Nanobody design against a Pseudomonadota dehydratase

Target dehydratase, possibly a single domain: MQFVIDPAHPCLPGHFPGHPIVPGVVLLDRVVEAIEADAGPLHGVRLPQVKFLQPLHPGEVARIELDGAAPRWRFRVMRDDVLLASGDVVAGGAP

Starting nanobody, numbered sequentially along the chain: DVQLVESGGGLVQPGGSLRLSCAASESISRFLLVAWYRQGPGEQRELVAVIDFFGKISYADSVKGRFTISRDNAKNMVYLLMSNLRPEDTAVYYCNRYYRRPWGQGTQVTVSS

Here is the predicted structure of the unmutated complex.
């Protein structure tokens, strides 16, 4: 799955307007969205071992790579061959 | 298909207070972030306050010190407590998961003497 954060999107409060960076939690939100598109709504979500390695800027194309299946997925967020973020998504399972 | 419904708006005098509510149709404990936005007459929608999955909170400079965002996962609610309201705070207020469609109908806040 690929995504782009719109460059016209307002900066989050406290971020640098001249050099905007997509907040890491937004990358994670897109990862969860990608999982839910295939596996349905998740419950009891945990995000162990998340690492943010390089920034994503608005307008850059990001790619989500997922491995695994319920209840545990591994993710990588990539810009071309550059790893931006990685970690796990773990679902608790109870509806 | 998650629905977010805004409420709590109204007419208030300058210096007054309001608490806006954002009710979710599903558990908000999995939301990585929830934000309040506002759109004044003839203006573009602007980001006002954010609370994320890790508990980090951010505010626009124009509302810092006057507005407080919070979440109650047990009730599936996100709140925006607005204090010391000014006429320039007049807007339709929306809650959203970082520009996800669709947007709700919003709740009107009017600050007028």
């Amino acid at each position: 799955m690929q995504f782009v954060i719109d460059p016209a999107h307002p900066c989050l409060p406290g971020h640098f307007p001249g050099h905007p960076i997509v907040p890491g939690v937004v990358l994670l939100d897109r990862v969860v969205e990608a999982i839910e598109a295939d596996a349905g709504p998740l419950h009891g979500v945990r995000l162990p071992q998340v690492k943010f390695l390089q920034p994503l800027h608005p307008g850059e194309v990001a790619r989500i790579e997922l491995d695994g299946a319920a209840p545990r997925w591994r993710f990588r967020v990539m810009r071309d061959d550059v790893l931006l973020a990685s970690g796990d998504v773990v679902a608790g399972g109870a509806p | 298909d998650v629905q977010l419904v805004e409420s709590g708006g109204g007419l208030v005098q300058p210096g007054g207070s309001l608490r806006l509510s954002c009710a979710a149709s599903e558990s908000i404990s999995r939301f990585l972030l929830v934000a309040w936005y506002r759109q004044g007459p003839g203006e573009q929608r602007e980001l006002v306050a954010v609370i994320d999955f890790f508990g980090k909170i951010s505010y626009a400079d124009s509302v810092k010190g006057r507005f407080t965002i919070s979440r109650d996962n047990a009730k599936n609610m996100v709140y925006l407590l607005m204090s010391n309201l000014r006429p320039e705070d007049t807007a339709v207020y929306y809650c959203n998961r970082y520009y996800r469609r669709p947007w709700g109908q919003g709740t009107q806040v009017t600050v007028s003497s």

All structures and outcomes here are computed predictions, and none has been tested by experiment.

Step 1. Once Y98R is in the binder's CDR3, predicted affinity is lower. The tyrosine rests against target H9, L12 and V26, whereas the arginine variant finds no reliable pose. A charged side chain probably suits this largely nonpolar patch poorly. The starting design remains the current lead.

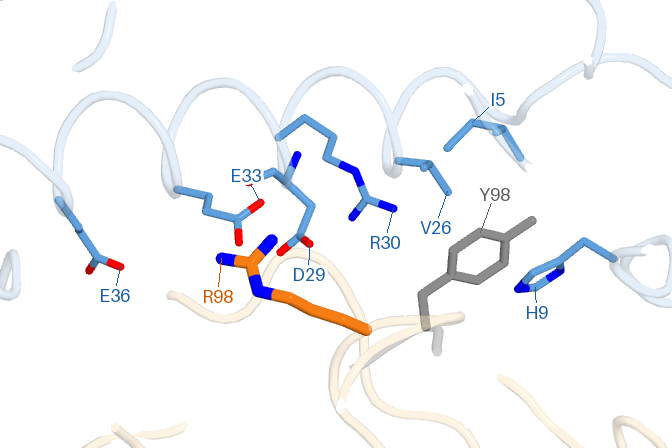
Y98R overlaid on the earlier pose, with the old side chain gray, the new one orange and target residues, including H9, V26 and D29, blue. Each close-up shows one of several predicted models, with close polar atoms joined by dashes; the text follows the consensus of the predictions, so the two can differ.

Step 2. For S58V in CDR2, predicted binding moves neither up nor down. The serine has no steady partner, and the valine reaches target P13. This small nonpolar contact brings no evident benefit, and the replacement is not kept.

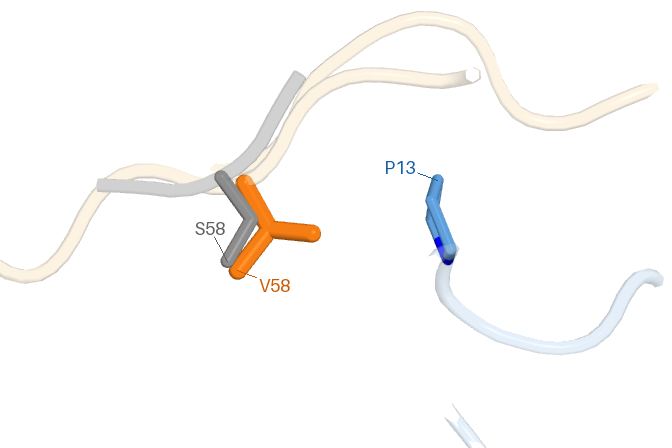
S58V beside target P13.

Step 3. The L32F replacement in CDR1 is about neutral for predicted affinity. Phenylalanine keeps the leucine's contacts with target helix residues V25, L28, D29 and V32, and adds target L47. Binder Y99 trades target P10 for I5 and a backbone hydrogen bond to target R30. The larger hydrophobe seems to fit without advantage, so leucine stays.

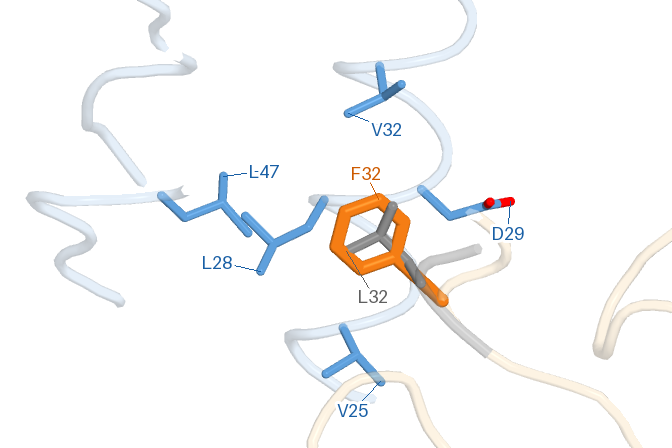
L32F among target V25, L28, D29, V32 and L47.

Step 4. When Y98T is modeled, the complex is destabilized. The variant has no dependable placement, perhaps because threonine is too short to cover target H9, L12 and V26 as the ring does.

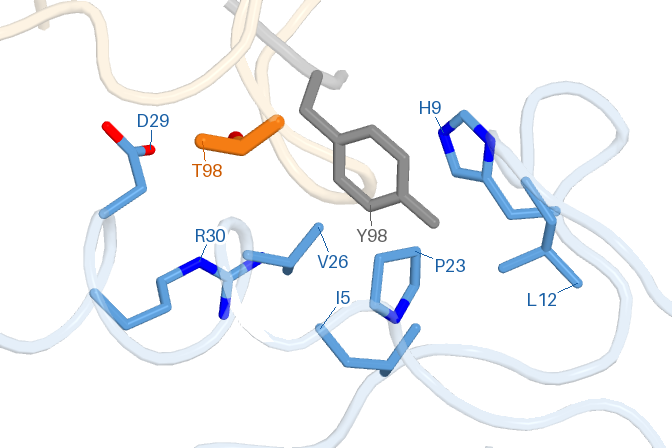
Y98T with target H9, L12 and V26.

Step 5. With Y98H in the sequence, expected affinity is lower than the current lead's. The pose is again uncertain. Histidine keeps a ring, but a smaller and more polar one, which apparently cannot reproduce the tyrosine's packing.

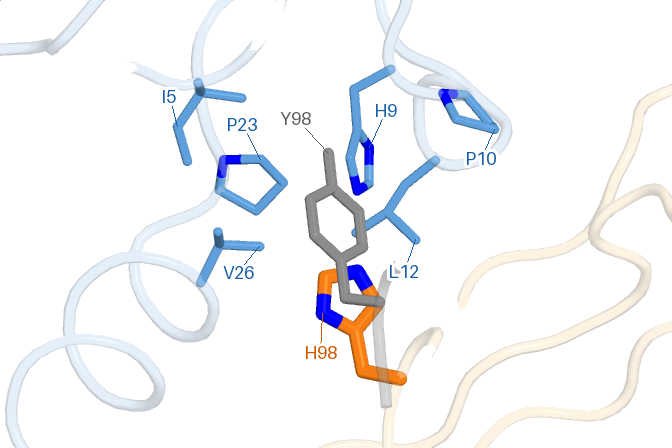
Y98H near target H9, P10, L12 and V26.

Step 6. For D52M in CDR2, the direction of predicted binding is downward. The aspartate lies against target V25, and the methionine variant cannot be placed with confidence. A hydrophobe might seem the better partner for valine, so that contact does not explain the loss.

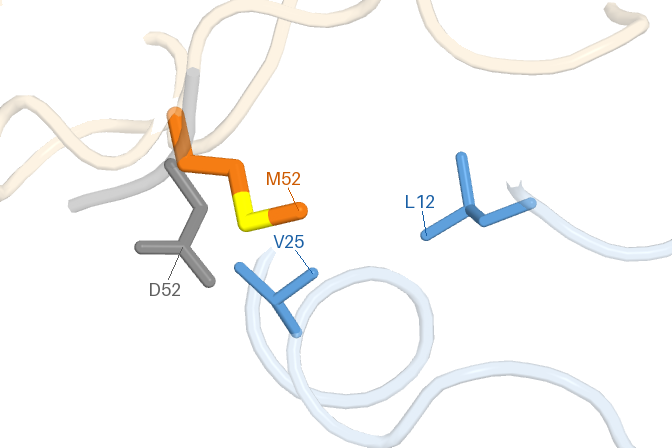
D52M with target L12 and V25.

Step 7. The R100Y replacement in CDR3 leaves predicted affinity about the same. The arginine forms salt bridges with target D29 and E33 and hydrogen bonds to the former's backbone, but sits near the positive target R30. Tyrosine lies against target R30 and E33 and hydrogen bonds to the latter. Binder L32 and L33 gain contacts with target D29, and binder Y37 with target H9. Gains and losses plausibly cancel, and the current lead stands.

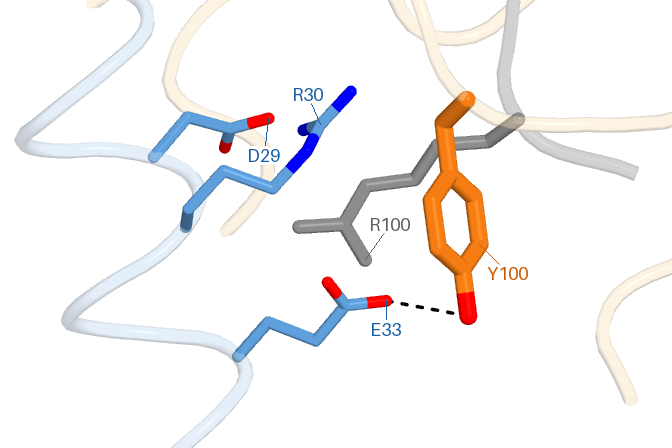
R100Y with target D29, R30 and E33.

Step 8. Modeling D52W gives a less stable complex. Where aspartate meets target V25, tryptophan yields no trustworthy pose. Together with D52M, this suggests that the position needs a small or polar side chain.

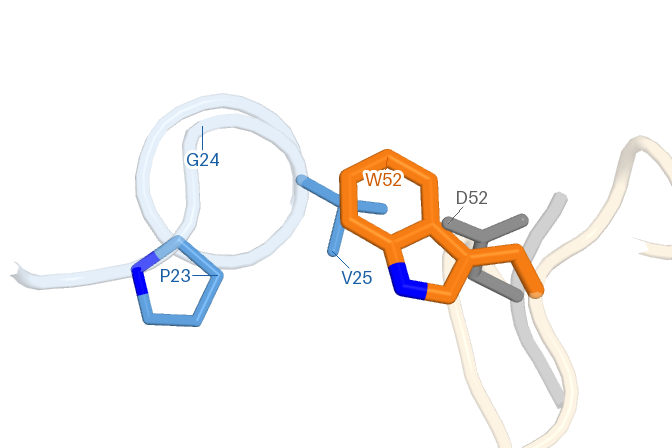
D52W overlaid on the earlier pose, near target P23, G24 and V25.

Step 9. Once L33W is in CDR1, predicted affinity falls. The leucine touches target V25, and the variant has no convincing placement. There may be too little room for an indole ring against the helix.

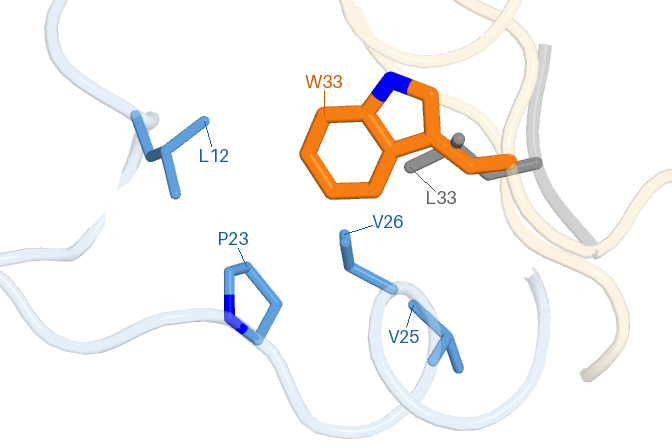
L33W with target L12, P23, V25 and V26.

Step 10. For S29D in CDR1, predicted binding moves upward. Neither side chain has a steady target contact here, while binder L33 shifts from target V25 to target D29. The contacts do not explain the gain, though an effect on loop shape is possible. This variant becomes the current lead.

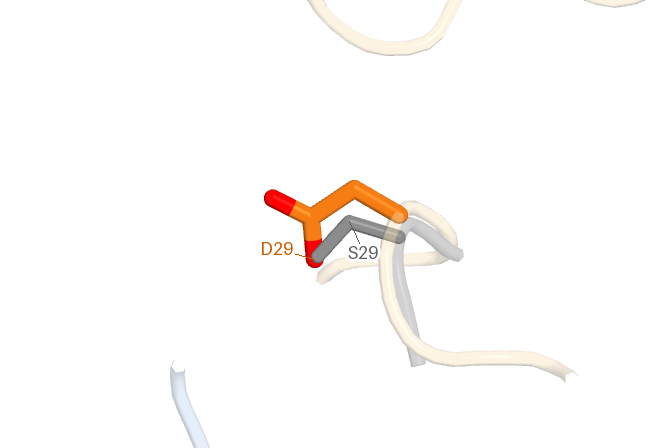
S29D, with no target residue close enough to draw.

Step 11. The paired replacements R30K and Y98R enhance predicted affinity. In CDR1, lysine keeps the arginine's salt bridge to target E36 and its contact with V45, but lets go of target L42. Binder Y98, which in the current lead touches target V26 and makes a backbone hydrogen bond to target R30, gives way to an arginine that forms salt bridges with target D29 and E33, despite the like charge of target R30 nearby.

Meanwhile binder R100 releases target D29, binder S58 leaves target P13, and binder E26 comes near target E36. The acidic helix face plausibly suits the new arginine. Since Y98R alone scores poorly in the starting design, its effect seems to depend on S29D, R30K or both, and neither new replacement can take sole credit. Both are carried forward.

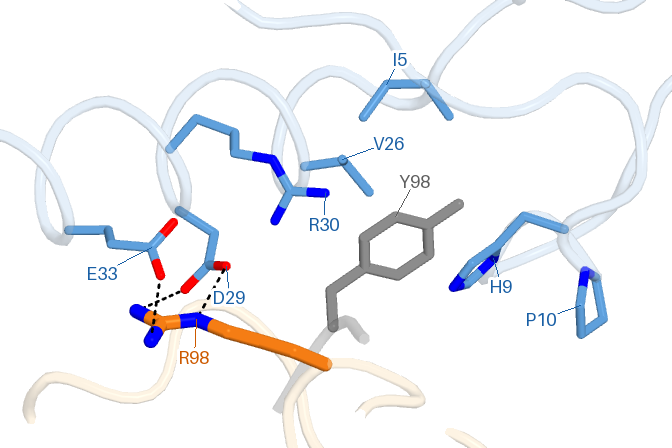
Y98R with target V26, D29, R30 and E33.

Step 12. When S27Q and L32I are modeled together in CDR1, the complex is destabilized. Binder position 27 only grazes target H43, and as glutamine also P95. Isoleucine keeps the leucine's contacts with target L28, D29 and V32, and both it and binder L33 gain target V25. These contacts do not account for the decline, and the pair is dropped.

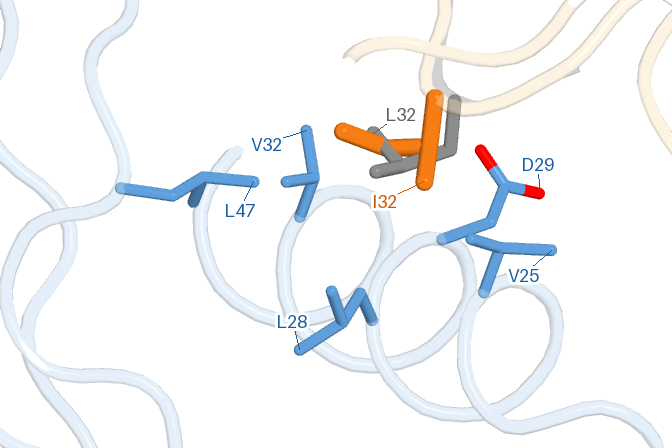
L32I among target V25, L28, D29, V32 and L47.

Step 13. With Y99P in CDR3, predicted affinity is higher. The tyrosine leans on target P10, while proline just brushes target H9 and C11. However, binder R101 gains a salt bridge to target E33, binder R100 settles against target R30, and binder R98 is no longer close to that positive charge. Proline may hold the loop in a shape that presents its arginines well. It joins the current lead.

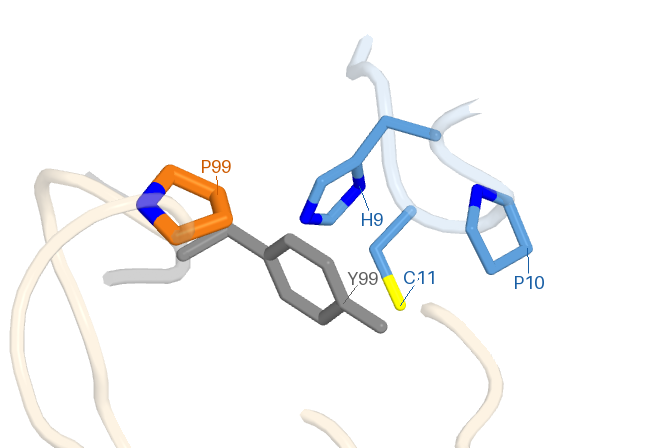
Y99P beside target H9, P10 and C11.

Step 14. For E26L in CDR1, predicted binding goes sharply downward. The glutamate sits near the like-charged target E36, and leucine removes that apparent repulsion without finding a steady partner. The pose shifts: binder D29 loses the hydrogen bond it now makes to the target G44 backbone, binder K30 loses its packing against target E36, and binder F53 leaves target V45. The glutamate may support the loop's arrangement, and it stays.

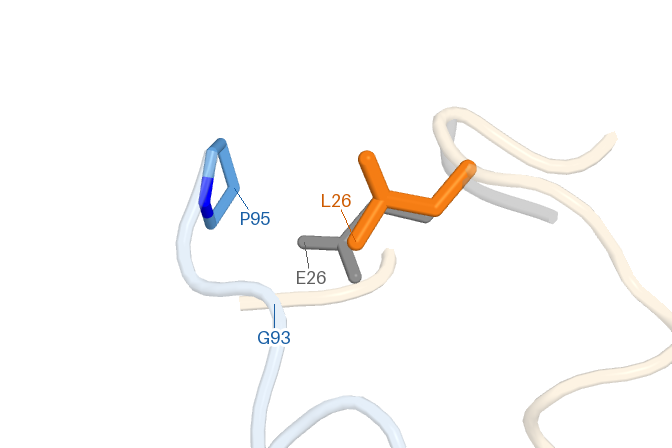
E26L near target G93 and P95, with the old binder overlaid on the new pose.

Step 15. The replacements L32F and F54H greatly reduce predicted affinity. In the current lead, binder L32 and CDR2 residue F54 both cover target V25 and L28, whereas the variant has no reliable pose. L32F is neutral in step 3, which casts suspicion on the more polar histidine, but the background differs and the cause is not isolated. Neither is kept.

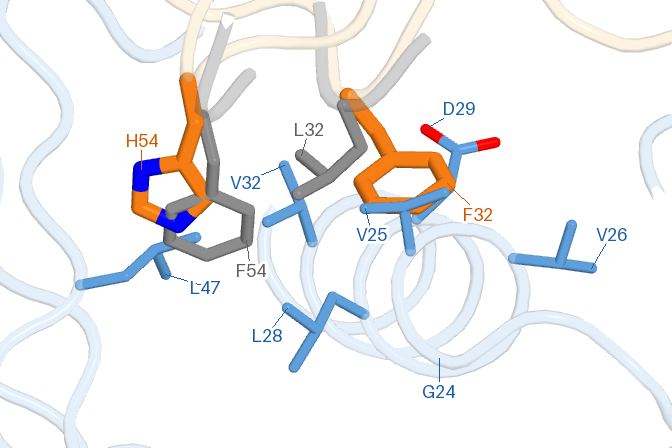
L32F and F54H overlaid on the earlier pose, with target V25, L28, V32 and L47.

Step 16. When P99G is modeled, the complex loses stability. Proline's faint contacts with target H9 and C11 give way to an equally faint one with P10. Binder R97 regains a salt bridge to target D29, but the three arginine changes of step 13 are reversed. Glycine's flexibility fits the idea that proline acts through loop shape, and proline is retained.

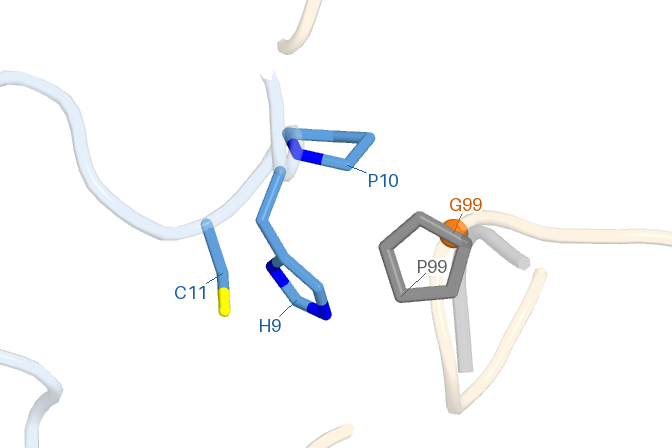
P99G beside target H9, P10 and C11.

Step 17. Once L32Q and V50L are in the sequence, expected affinity is far lower. Binder L32 lies on target V25, L28, D29 and V32, while V50 in CDR2 hardly reaches target P13. The variant cannot be placed reliably. A polar amide on the hydrophobic patch is a likely cause, though the larger residue at position 50 may contribute. Both are discarded.

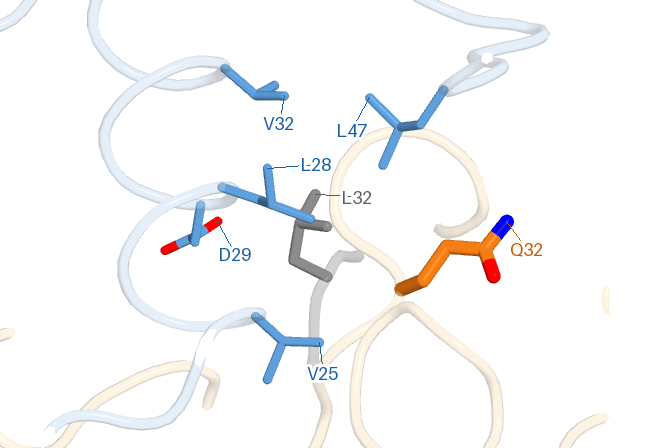
L32Q overlaid on the earlier pose, with target V25, L28, D29 and V32.

The best design is the lead from step 13, carrying S29D, R30K, Y98R and Y99P. It is predicted to bind far better than the start, and its interface is modeled with confidence.

Final sequence: DVQLVESGGGLVQPGGSLRLSCAASESIDKFLLVAWYRQGPGEQRELVAVIDFFGKISYADSVKGRFTISRDNAKNMVYLLMSNLRPEDTAVYYCNRRPRRPWGQGTQVTVSS

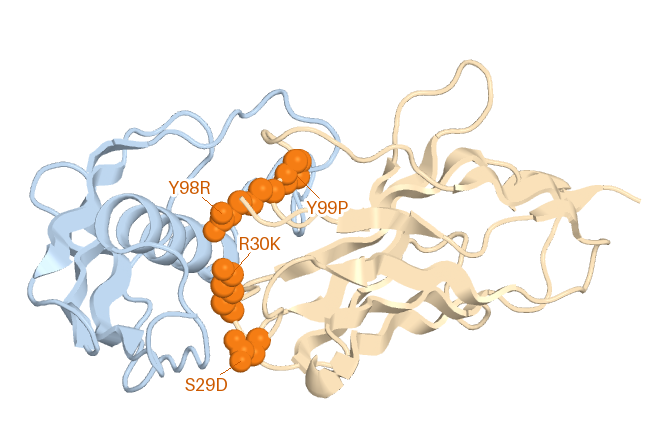
The final complex, with the target pale blue, the binder pale orange and side chains that differ from the start as orange spheres.

The predictions favor a binder that covers the target's hydrophobic patch and pairs with the acids beside it. Binder L32, L33, F53 and F54 supply nonpolar side chains for target V25, V26, L28, V32, V45 and L47, while framework Y37 and R45 rest on target C11. Positive side chains serve the acidic helix face: binder K30 meets target E36, binder R98 meets target D29 and E33, and binder R100 and R101 also reach E33. On the binder, proline at 99 and acids at 26 and 29 are favored too, possibly for the loop shapes they support.

The predictions argue against large hydrophobes at binder position 52, tryptophan at 33, leucine at 26, glycine at 99, and threonine or histidine at 98. Polar residues at 32 and 54 also look risky, though they appear only in paired replacements. Arginine at 98 is favored only in the company of S29D and R30K, so a replacement that fails alone can merit another try once the surrounding sequence has changed.